The target was a bacterial transcription regulator containing an AsnC/Lrp ligand binding domain, represented by this sequence: MAVKAYILITVDTALTKQIVATLRRNPRLKEVNEVLGPFDIIVEMEAPDLDGVTTALREEVRPIPGIRNTLTCVVMHS

The binder was a nanobody (VHH) with the starting sequence: QVQLQESGGGLVQPGGSLRLSCSASGSKYIITYWGWYRQALGKQRELVANIFLSGRTNYIDSVKGRFTISRDNAKNMVYLQMNSLKPEDTAVYFCNAVLVDEPNPGGQDEYWGQGTQVTVSS

Here is the predicted structure of the unmutated complex.
Amino acid sequence: MAVKAYILITVDTALTKQIVATLRRNPRLKEVNEVLGPFDIIVEMEAPDLDGVTTALREEVRPIPGIRNTLTCVVMHS
Amino acid sequence: QVQLQESGGGLVQPGGSLRLSCSASGSKYIITYWGWYRQALGKQRELVANIFLSGRTNYIDSVKGRFTISRDNAKNMVYLQMNSLKPEDTAVYFCNAVLVDEPNPGGQDEYWGQGTQVTVSS
Repeated sequence: MAVKAYILITVDTALTKQIVATLRRNPRLKEVNEVLGPFDIIVEMEAPDLDGVTTALREEVRPIPGIRNTLTCVVMHS
Repeated sequence: QVQLQESGGGLVQPGGSLRLSCSASGSKYIITYWGWYRQALGKQRELVANIFLSGRTNYIDSVKGRFTISRDNAKNMVYLQMNSLKPEDTAVYFCNAVLVDEPNPGGQDEYWGQGTQVTVSS
């Protein structure tokens, strides 16, 4: 059963465009949207399990220069 | 201005090999993504292979097992080793890079090379 998560990201504002361009090239990330609000970017992703989510964060998201903080919201099914 | 320069294209027989290279000029940026794309005559440009900052690679099905993408971060270079070439691989190959500038972020986020011709013909 796949795990779906939303990643809420804050960035150095001047680098937002370049960070979005990087994220949008990654096929593990289903959607990448620049947003207005307390976060700068919202990413939707799916992985086979929770380890897949944390691996993608560690290897594909957080190393991008200019990312300040990430907050992961794992989707709950009821 | 960052400029990408491809090299290594040419004419080769079916079953042959070529190694494409692409270099990025300048410094004070980090390349977060390299991609090799190709465009055959009369067709749309298509992704062939890409490689991310982490080293993770992806390939289209038609080249898996035959092509290998790699990068050299110290030299700001990306490579495409193409083995077992087929006439269907004939195209202009373009390198593509996405980068993040250090403190001067007014530059472009995405860059393309001018392309290098690969022709596979007997």

The site comprised a helical stretch of the target from A14 to R25, the adjoining loop N26 to R28, the helical residues E59 and E60, and the loop P63 to G66. The nanobody's CDR1 lay against T22, R25 and P65, its CDR2 spanned R25 to R28 and reached E59, E60 and P63, and its CDR3 ran along the first helix. Both chains are numbered sequentially, without an antibody numbering scheme.

All structures and binding effects described here were predicted by computation, and none was measured. Each round mutated the best design so far, called the parent sequence, and was compared with it.

## Round 1: position 30

In the variant with I to P at position 30, predicted recognition of the target was poorer. I30, in CDR1, had packed against the target's P65, whereas the mutant could not be placed reliably. Proline may have shortened the reach of this hydrophobic contact or constrained the loop unfavorably.

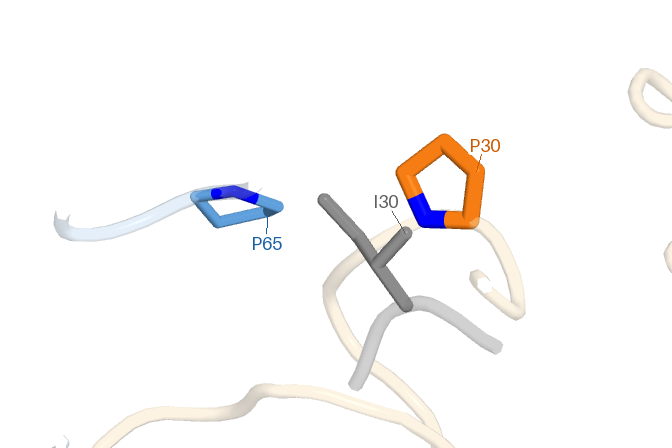
I to P at position 30 beside target P65, with the old side chain in gray, the new one in orange and the target in blue. Throughout, dashed lines are the polar contacts of just the one model drawn; only those that persist from model to model count as bonds in the text.

## Round 2: position 54

Mutation of S to T at position 54 preserved predicted binding at about the same level. In CDR2, S54 had touched the target's E59 and hydrogen-bonded to E60. Threonine bonded to the E59 backbone instead and packed against E59 and P63. The exchange appeared to be an even one, and serine was retained.

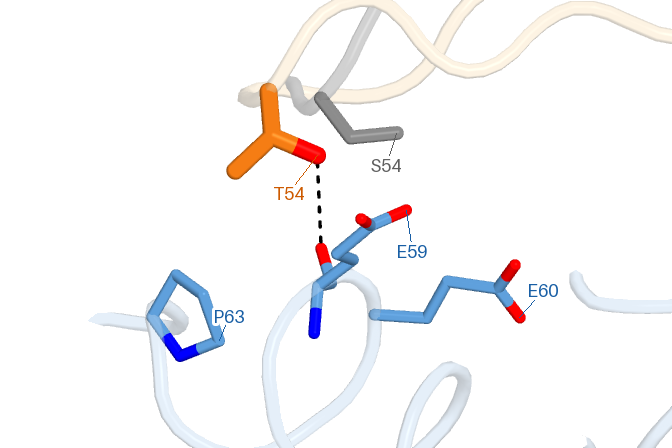
S to T at position 54, with target E59, E60 and P63.

## Round 3: position 96

The binder with N to Y at position 96 was expected to bind far less avidly than the parent sequence. N96, at the base of CDR3, had formed a hydrogen bond with the target's R25. No dependable complex emerged with tyrosine, whose ring may have been too large for the space beside that arginine.

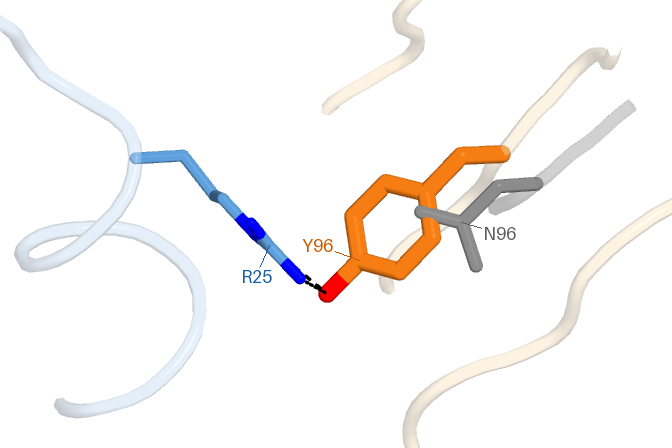
N to Y at position 96, with target R25.

## Round 4: positions 54 and 101

Combining S to H at position 54 with D to N at position 101 was predicted to loosen binding. S54 had bonded to the target's E60, and the backbone of D101, in CDR3, to Q18. The double mutant's placement was uncertain, and the effects of the two mutations could not be separated.

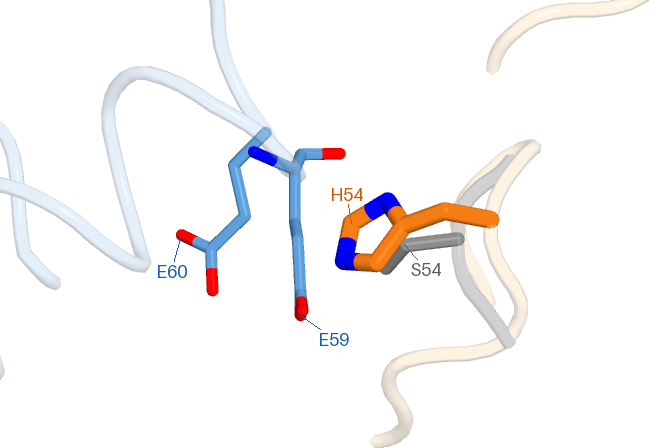
S to H at position 54, with target E59 and E60.

## Round 5: position 101

With D to H at position 101, modelled recognition was poorer, and the binder had no well-defined position. Because D101 had bonded to the target's Q18 through its backbone, the contacts did not directly explain the loss. The aspartate side chain may have helped hold CDR3 in shape.

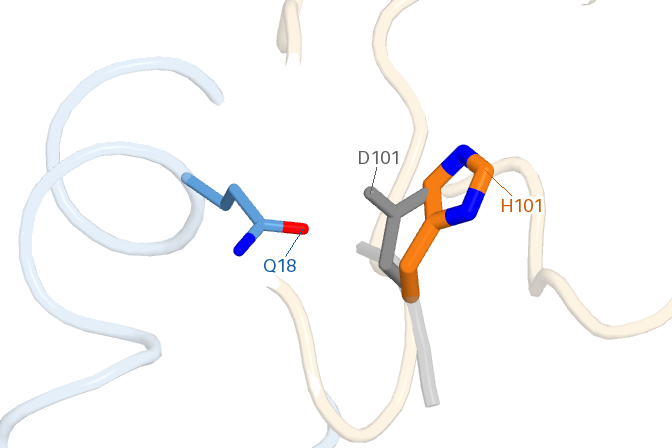
D to H at position 101, with target Q18.

## Round 6: positions 54 and 98

Mutating S to T at position 54 and V to Y at position 98 diminished predicted binding and left the complex unresolved. V98, in CDR3, had rested against A21, T22 and R25 of the target helix. Since T54 alone had been tolerated, the bulky tyrosine was the likelier cause.

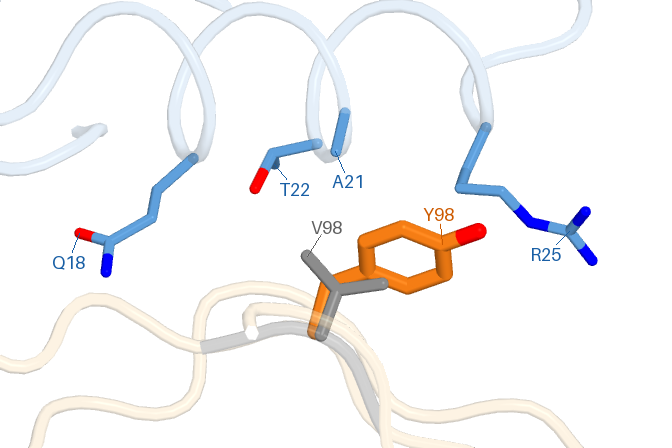
V to Y at position 98, with target Q18, A21, T22 and R25.

## Round 7: position 98

The binder carrying only V to F at position 98 was expected to bind less avidly than the parent sequence. Valine's fit against the target's A21, T22 and R25 gave way to an uncertain arrangement. Phenylalanine lacks tyrosine's hydroxyl, so the two results together suggested that the obstacle was ring size.

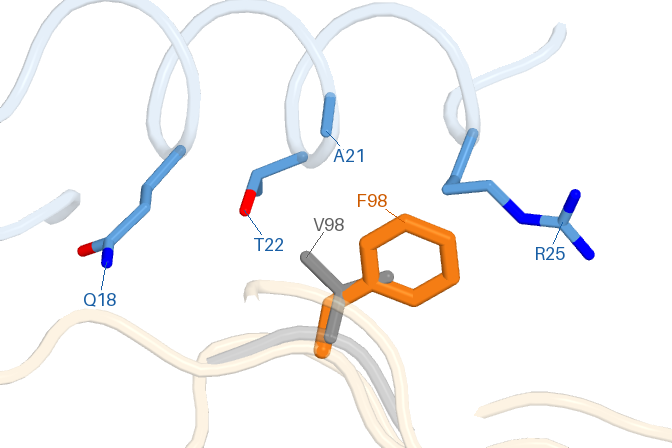
V to F at position 98, with target Q18, A21, T22 and R25.

## Round 8: positions 54 and 99

Pairing S to Y at position 54 with L to T at position 99 gave probably looser binding in the prediction, without a trustworthy model of the complex. S54 had sat against the target's E59 and E60, while L99, in CDR3, had only grazed Q18. Crowding at position 54 was plausible, although threonine could also have disturbed CDR3.

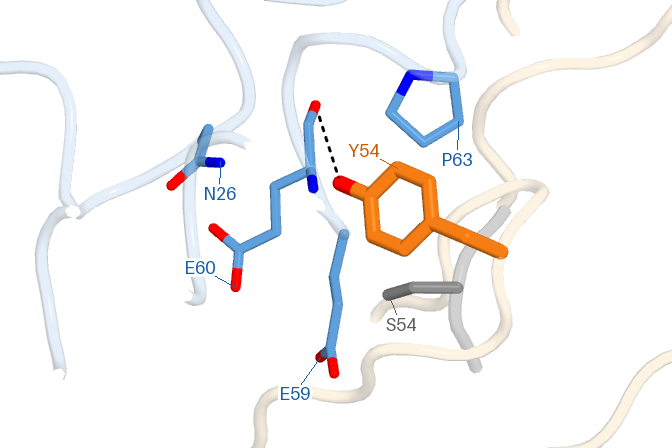
S to Y at position 54, with target N26, E59, E60 and P63.

## Round 9: positions 53 and 100

In the variant with L to Y at position 53 and V to D at position 100, predicted recognition was far poorer. L53, in CDR2, had packed against the target's P63, and V100, in CDR3, against L15 and P65. No convincing binding mode remained. Either a larger ring or a charge against these nonpolar surfaces could have been responsible.

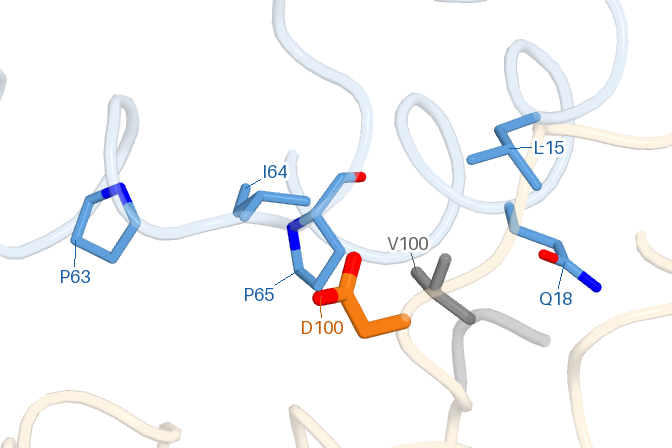
V to D at position 100, laid onto the parent's pose, with target L15, Q18, P63, I64 and P65.

## Round 10: positions 56 and 108

Mutating R to Y at position 56 and Q to A at position 108 enhanced predicted binding. R56, in CDR2, had touched the target's R28, bringing positive charges close together. Tyrosine removed that pairing and packed against N26, P27, R28 and E60. In CDR3, Q108 had scarcely reached the target's Q18, whereas A108 bonded to it through the backbone. Either mutation could have contributed, and both entered the parent sequence.

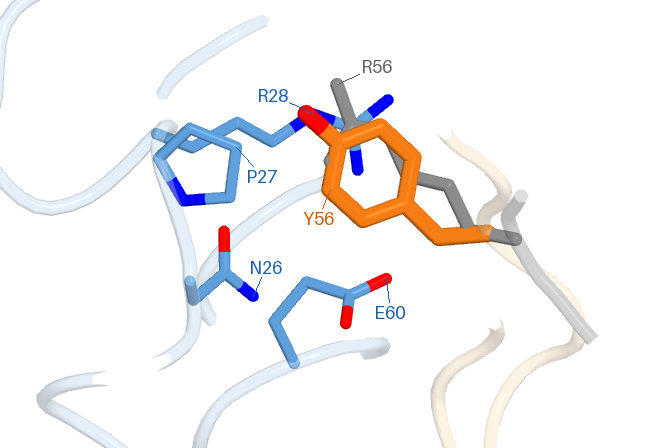
R to Y at position 56, with target N26, P27, R28 and E60.

## Round 11: position 109

The binder with D to Y at position 109 was expected to bind more avidly than the parent sequence. This CDR3 position contacted the target's K17, Q18 and A21 both before and after, and the backbone of binder P105 gained a hydrogen bond to Q18. An aromatic ring probably covered alanine and the aliphatic parts of lysine and glutamine better than a short carboxylate had. Y109 was carried forward.

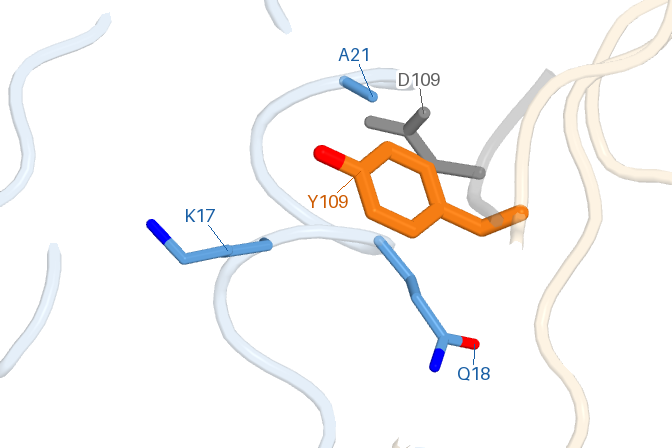
D to Y at position 109, with target K17, Q18 and A21.

## Round 12: positions 99 and 101

The combination of L to W at position 99 and D to N at position 101 was predicted to bind more loosely. Like leucine, W99 only brushed the target's Q18, while N101 lost the backbone bond to Q18 and barely reached L15. Binder E102 also left P65, and P105 left A14 and L15. The CDR3 tip seemed to have shifted, though neither mutation could be singled out.

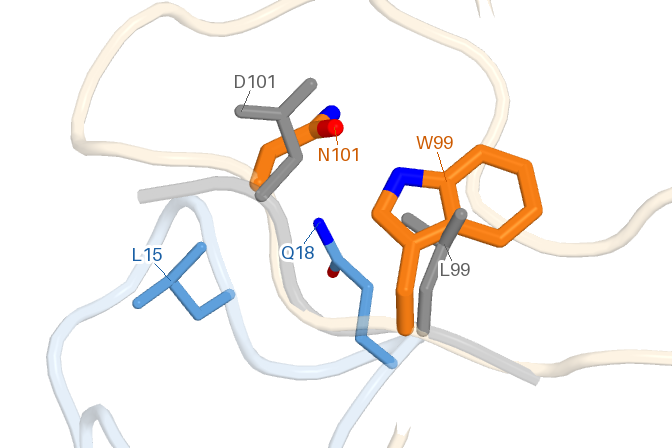
L to W at position 99 and D to N at position 101, with target L15 and Q18.

## Round 13: position 53

With L to N at position 53, computed recognition was far poorer, and no reliable placement was found. Leucine had packed against the target's P63. Asparagine is fairly similar in size but polar, which suggested that the proline ring needed a hydrophobic partner.

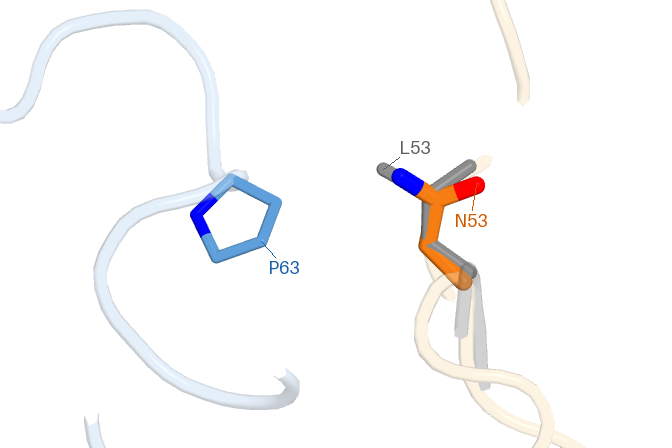
L to N at position 53, laid onto the parent's pose, with target P63.

## Round 14: positions 52 and 56

Mutating F to Y at position 52 and Y to H at position 56 sharply diminished predicted binding. In CDR2, F52 had covered the target's R25, N26 and P27, and Y56 had covered N26 to R28 and E60. Both rings became more polar and the complex became ill-defined, but this round alone could not apportion the loss.

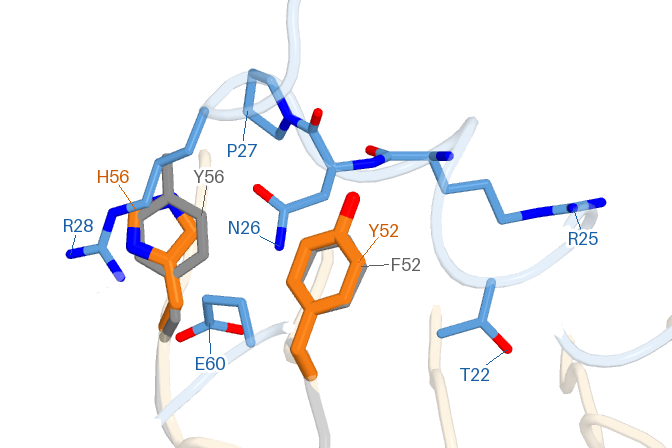
F to Y at position 52 and Y to H at position 56, laid onto the parent's pose, with target T22, R25 to R28 and E60.

## Round 15: positions 30 and 101

The binder with I to D at position 30 and D to Q at position 101 was expected to bind far less avidly. Neither the packing of I30 against target P65 nor the D101 backbone bond to Q18 could be confirmed in the uncertain model. A charge facing proline and an altered CDR3 conformation were both possible causes.

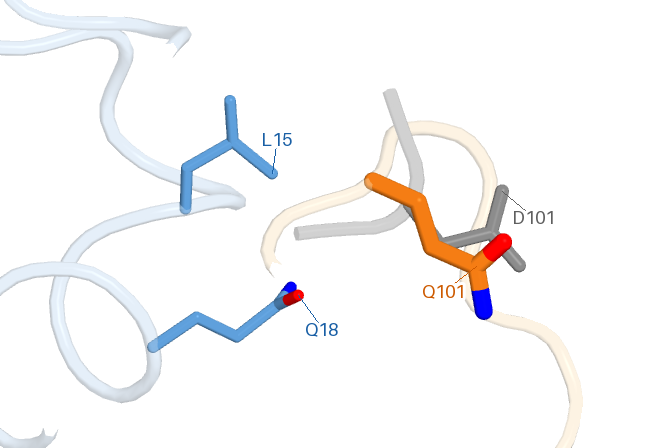
D to Q at position 101, with target L15 and Q18.

## Round 16: positions 56 and 101

Introducing Y to P at position 56 with D to T at position 101 gave a prediction of much looser binding and no settled arrangement. Proline could hardly have matched tyrosine's coverage of the target's N26 to R28 and E60, and may have distorted CDR2. Replacing D101, which had bonded to Q18, might also have contributed.

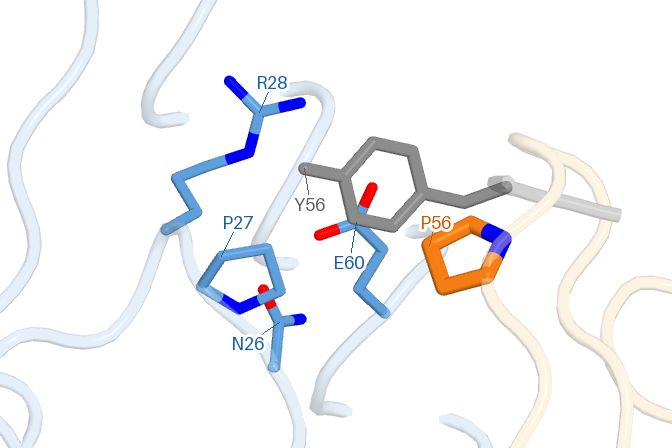
Y to P at position 56, with target N26, P27, R28 and E60.

## Round 17: positions 52 and 58

In the variant with F to D at position 52 and N to Y at position 58, predicted recognition was far poorer. Both CDR2 residues had touched the target's P27, and the mutant could not be positioned with confidence. Aspartate removed the aromatic surface facing R25 to P27, while tyrosine may have crowded the same region.

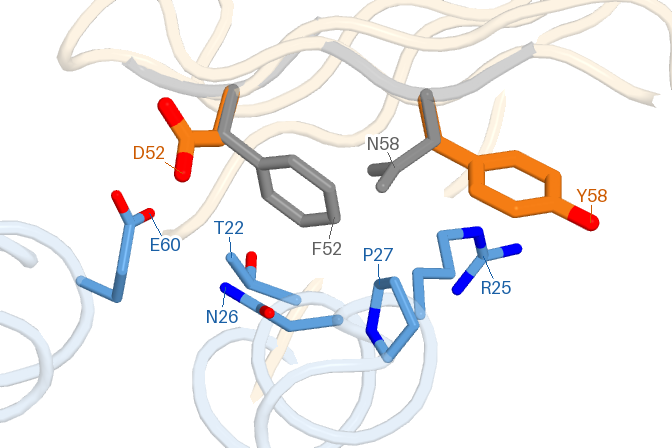
F to D at position 52 and N to Y at position 58, laid onto the parent's pose, with target T22, R25, N26, P27 and E60.

## Round 18: position 52

Mutation of F to Y at position 52 alone greatly diminished predicted binding, again leaving no credible complex. Only a hydroxyl had been added, so the ring's fit against the target's R25, N26 and P27 apparently allowed little extra bulk or polarity. This mutation could by itself have accounted for round 14, leaving the effect of H56 unknown.

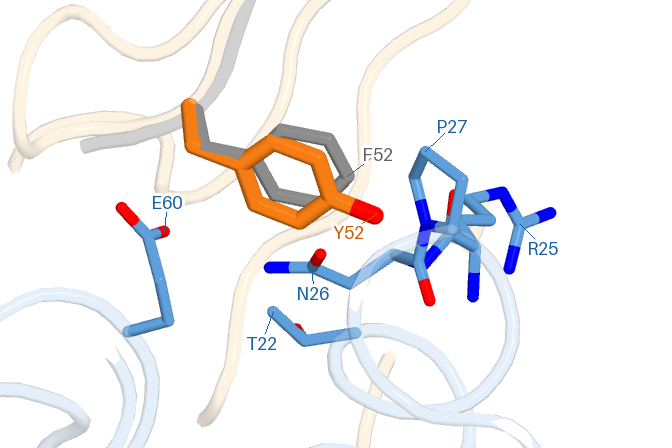
F to Y at position 52, laid onto the parent's pose, with target T22, R25, N26, P27 and E60.

## Round 19: positions 53 and 54

The binder with L to Y at position 53 and S to R at position 54 was expected to bind far less avidly than the parent sequence. R54 formed a salt bridge with the target's E59 and touched P63, but the serine's bond to E60 was gone, and Y53 kept no stable contact. Binder F52 moved toward T22, both F52 and Y56 lost P27, and E102 lost P65. The salt bridge apparently could not offset the disrupted packing.

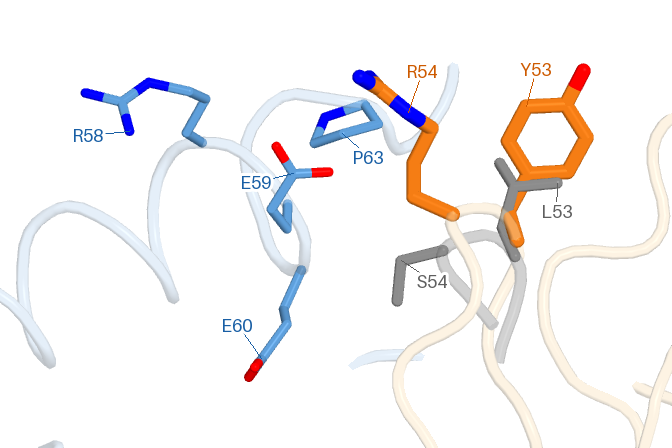
L to Y at position 53 and S to R at position 54, with target R58, E59, E60 and P63.

## The resulting design and the target's preferences

The best design came from round 11 and carried R to Y at position 56, Q to A at position 108 and D to Y at position 109. It was predicted to bind far better than the starting nanobody, with moderate confidence in the modelled interface.

Its sequence was: QVQLQESGGGLVQPGGSLRLSCSASGSKYIITYWGWYRQALGKQRELVANIFLSGYTNYIDSVKGRFTISRDNAKNMVYLQMNSLKPEDTAVYFCNAVLVDEPNPGGAYEYWGQGTQVTVSS

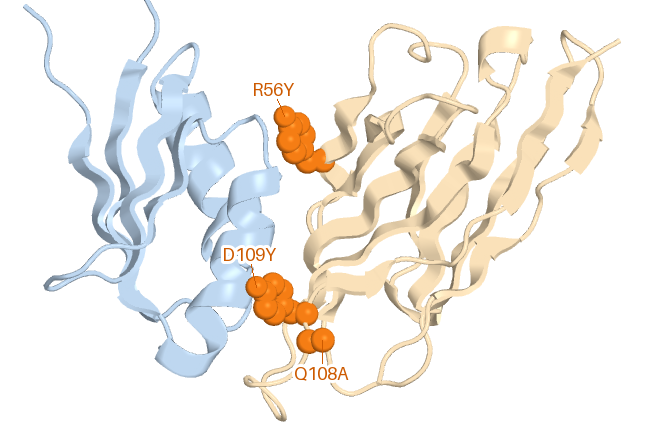
The final complex, with the target in pale blue, the binder in pale orange and the side chains that differ from the start as orange spheres.

The predictions favored close-fitting, largely nonpolar coverage of this site. In CDR2, that meant phenylalanine at position 52 against target R25 to P27, leucine at 53 against P63, and a small hydroxyl-bearing residue at 54 beside E59 and E60. Tyrosine at 56, beside target R28, was favored over arginine, though only tested together with A108. Elsewhere, binder I30 and V100 supplied aliphatic partners for the target's P65, compact V98 fitted against A21 and R25, and Y109 covered K17, Q18 and A21.

Polar anchors completed the interface: binder T32 bonded to T22, E110 formed a salt bridge with R25, and the backbones of D101 and P105 bonded to Q18. Every variant replacing D101 fared worse, although only histidine was tested alone. The predictions argued against aromatic bulk at positions 96 and 98, proline at 30, a polar residue at 53 and even an added hydroxyl at 52. Less certainly, because they came with other mutations, large residues at 54 and charges at 30 or 100 were also disfavored.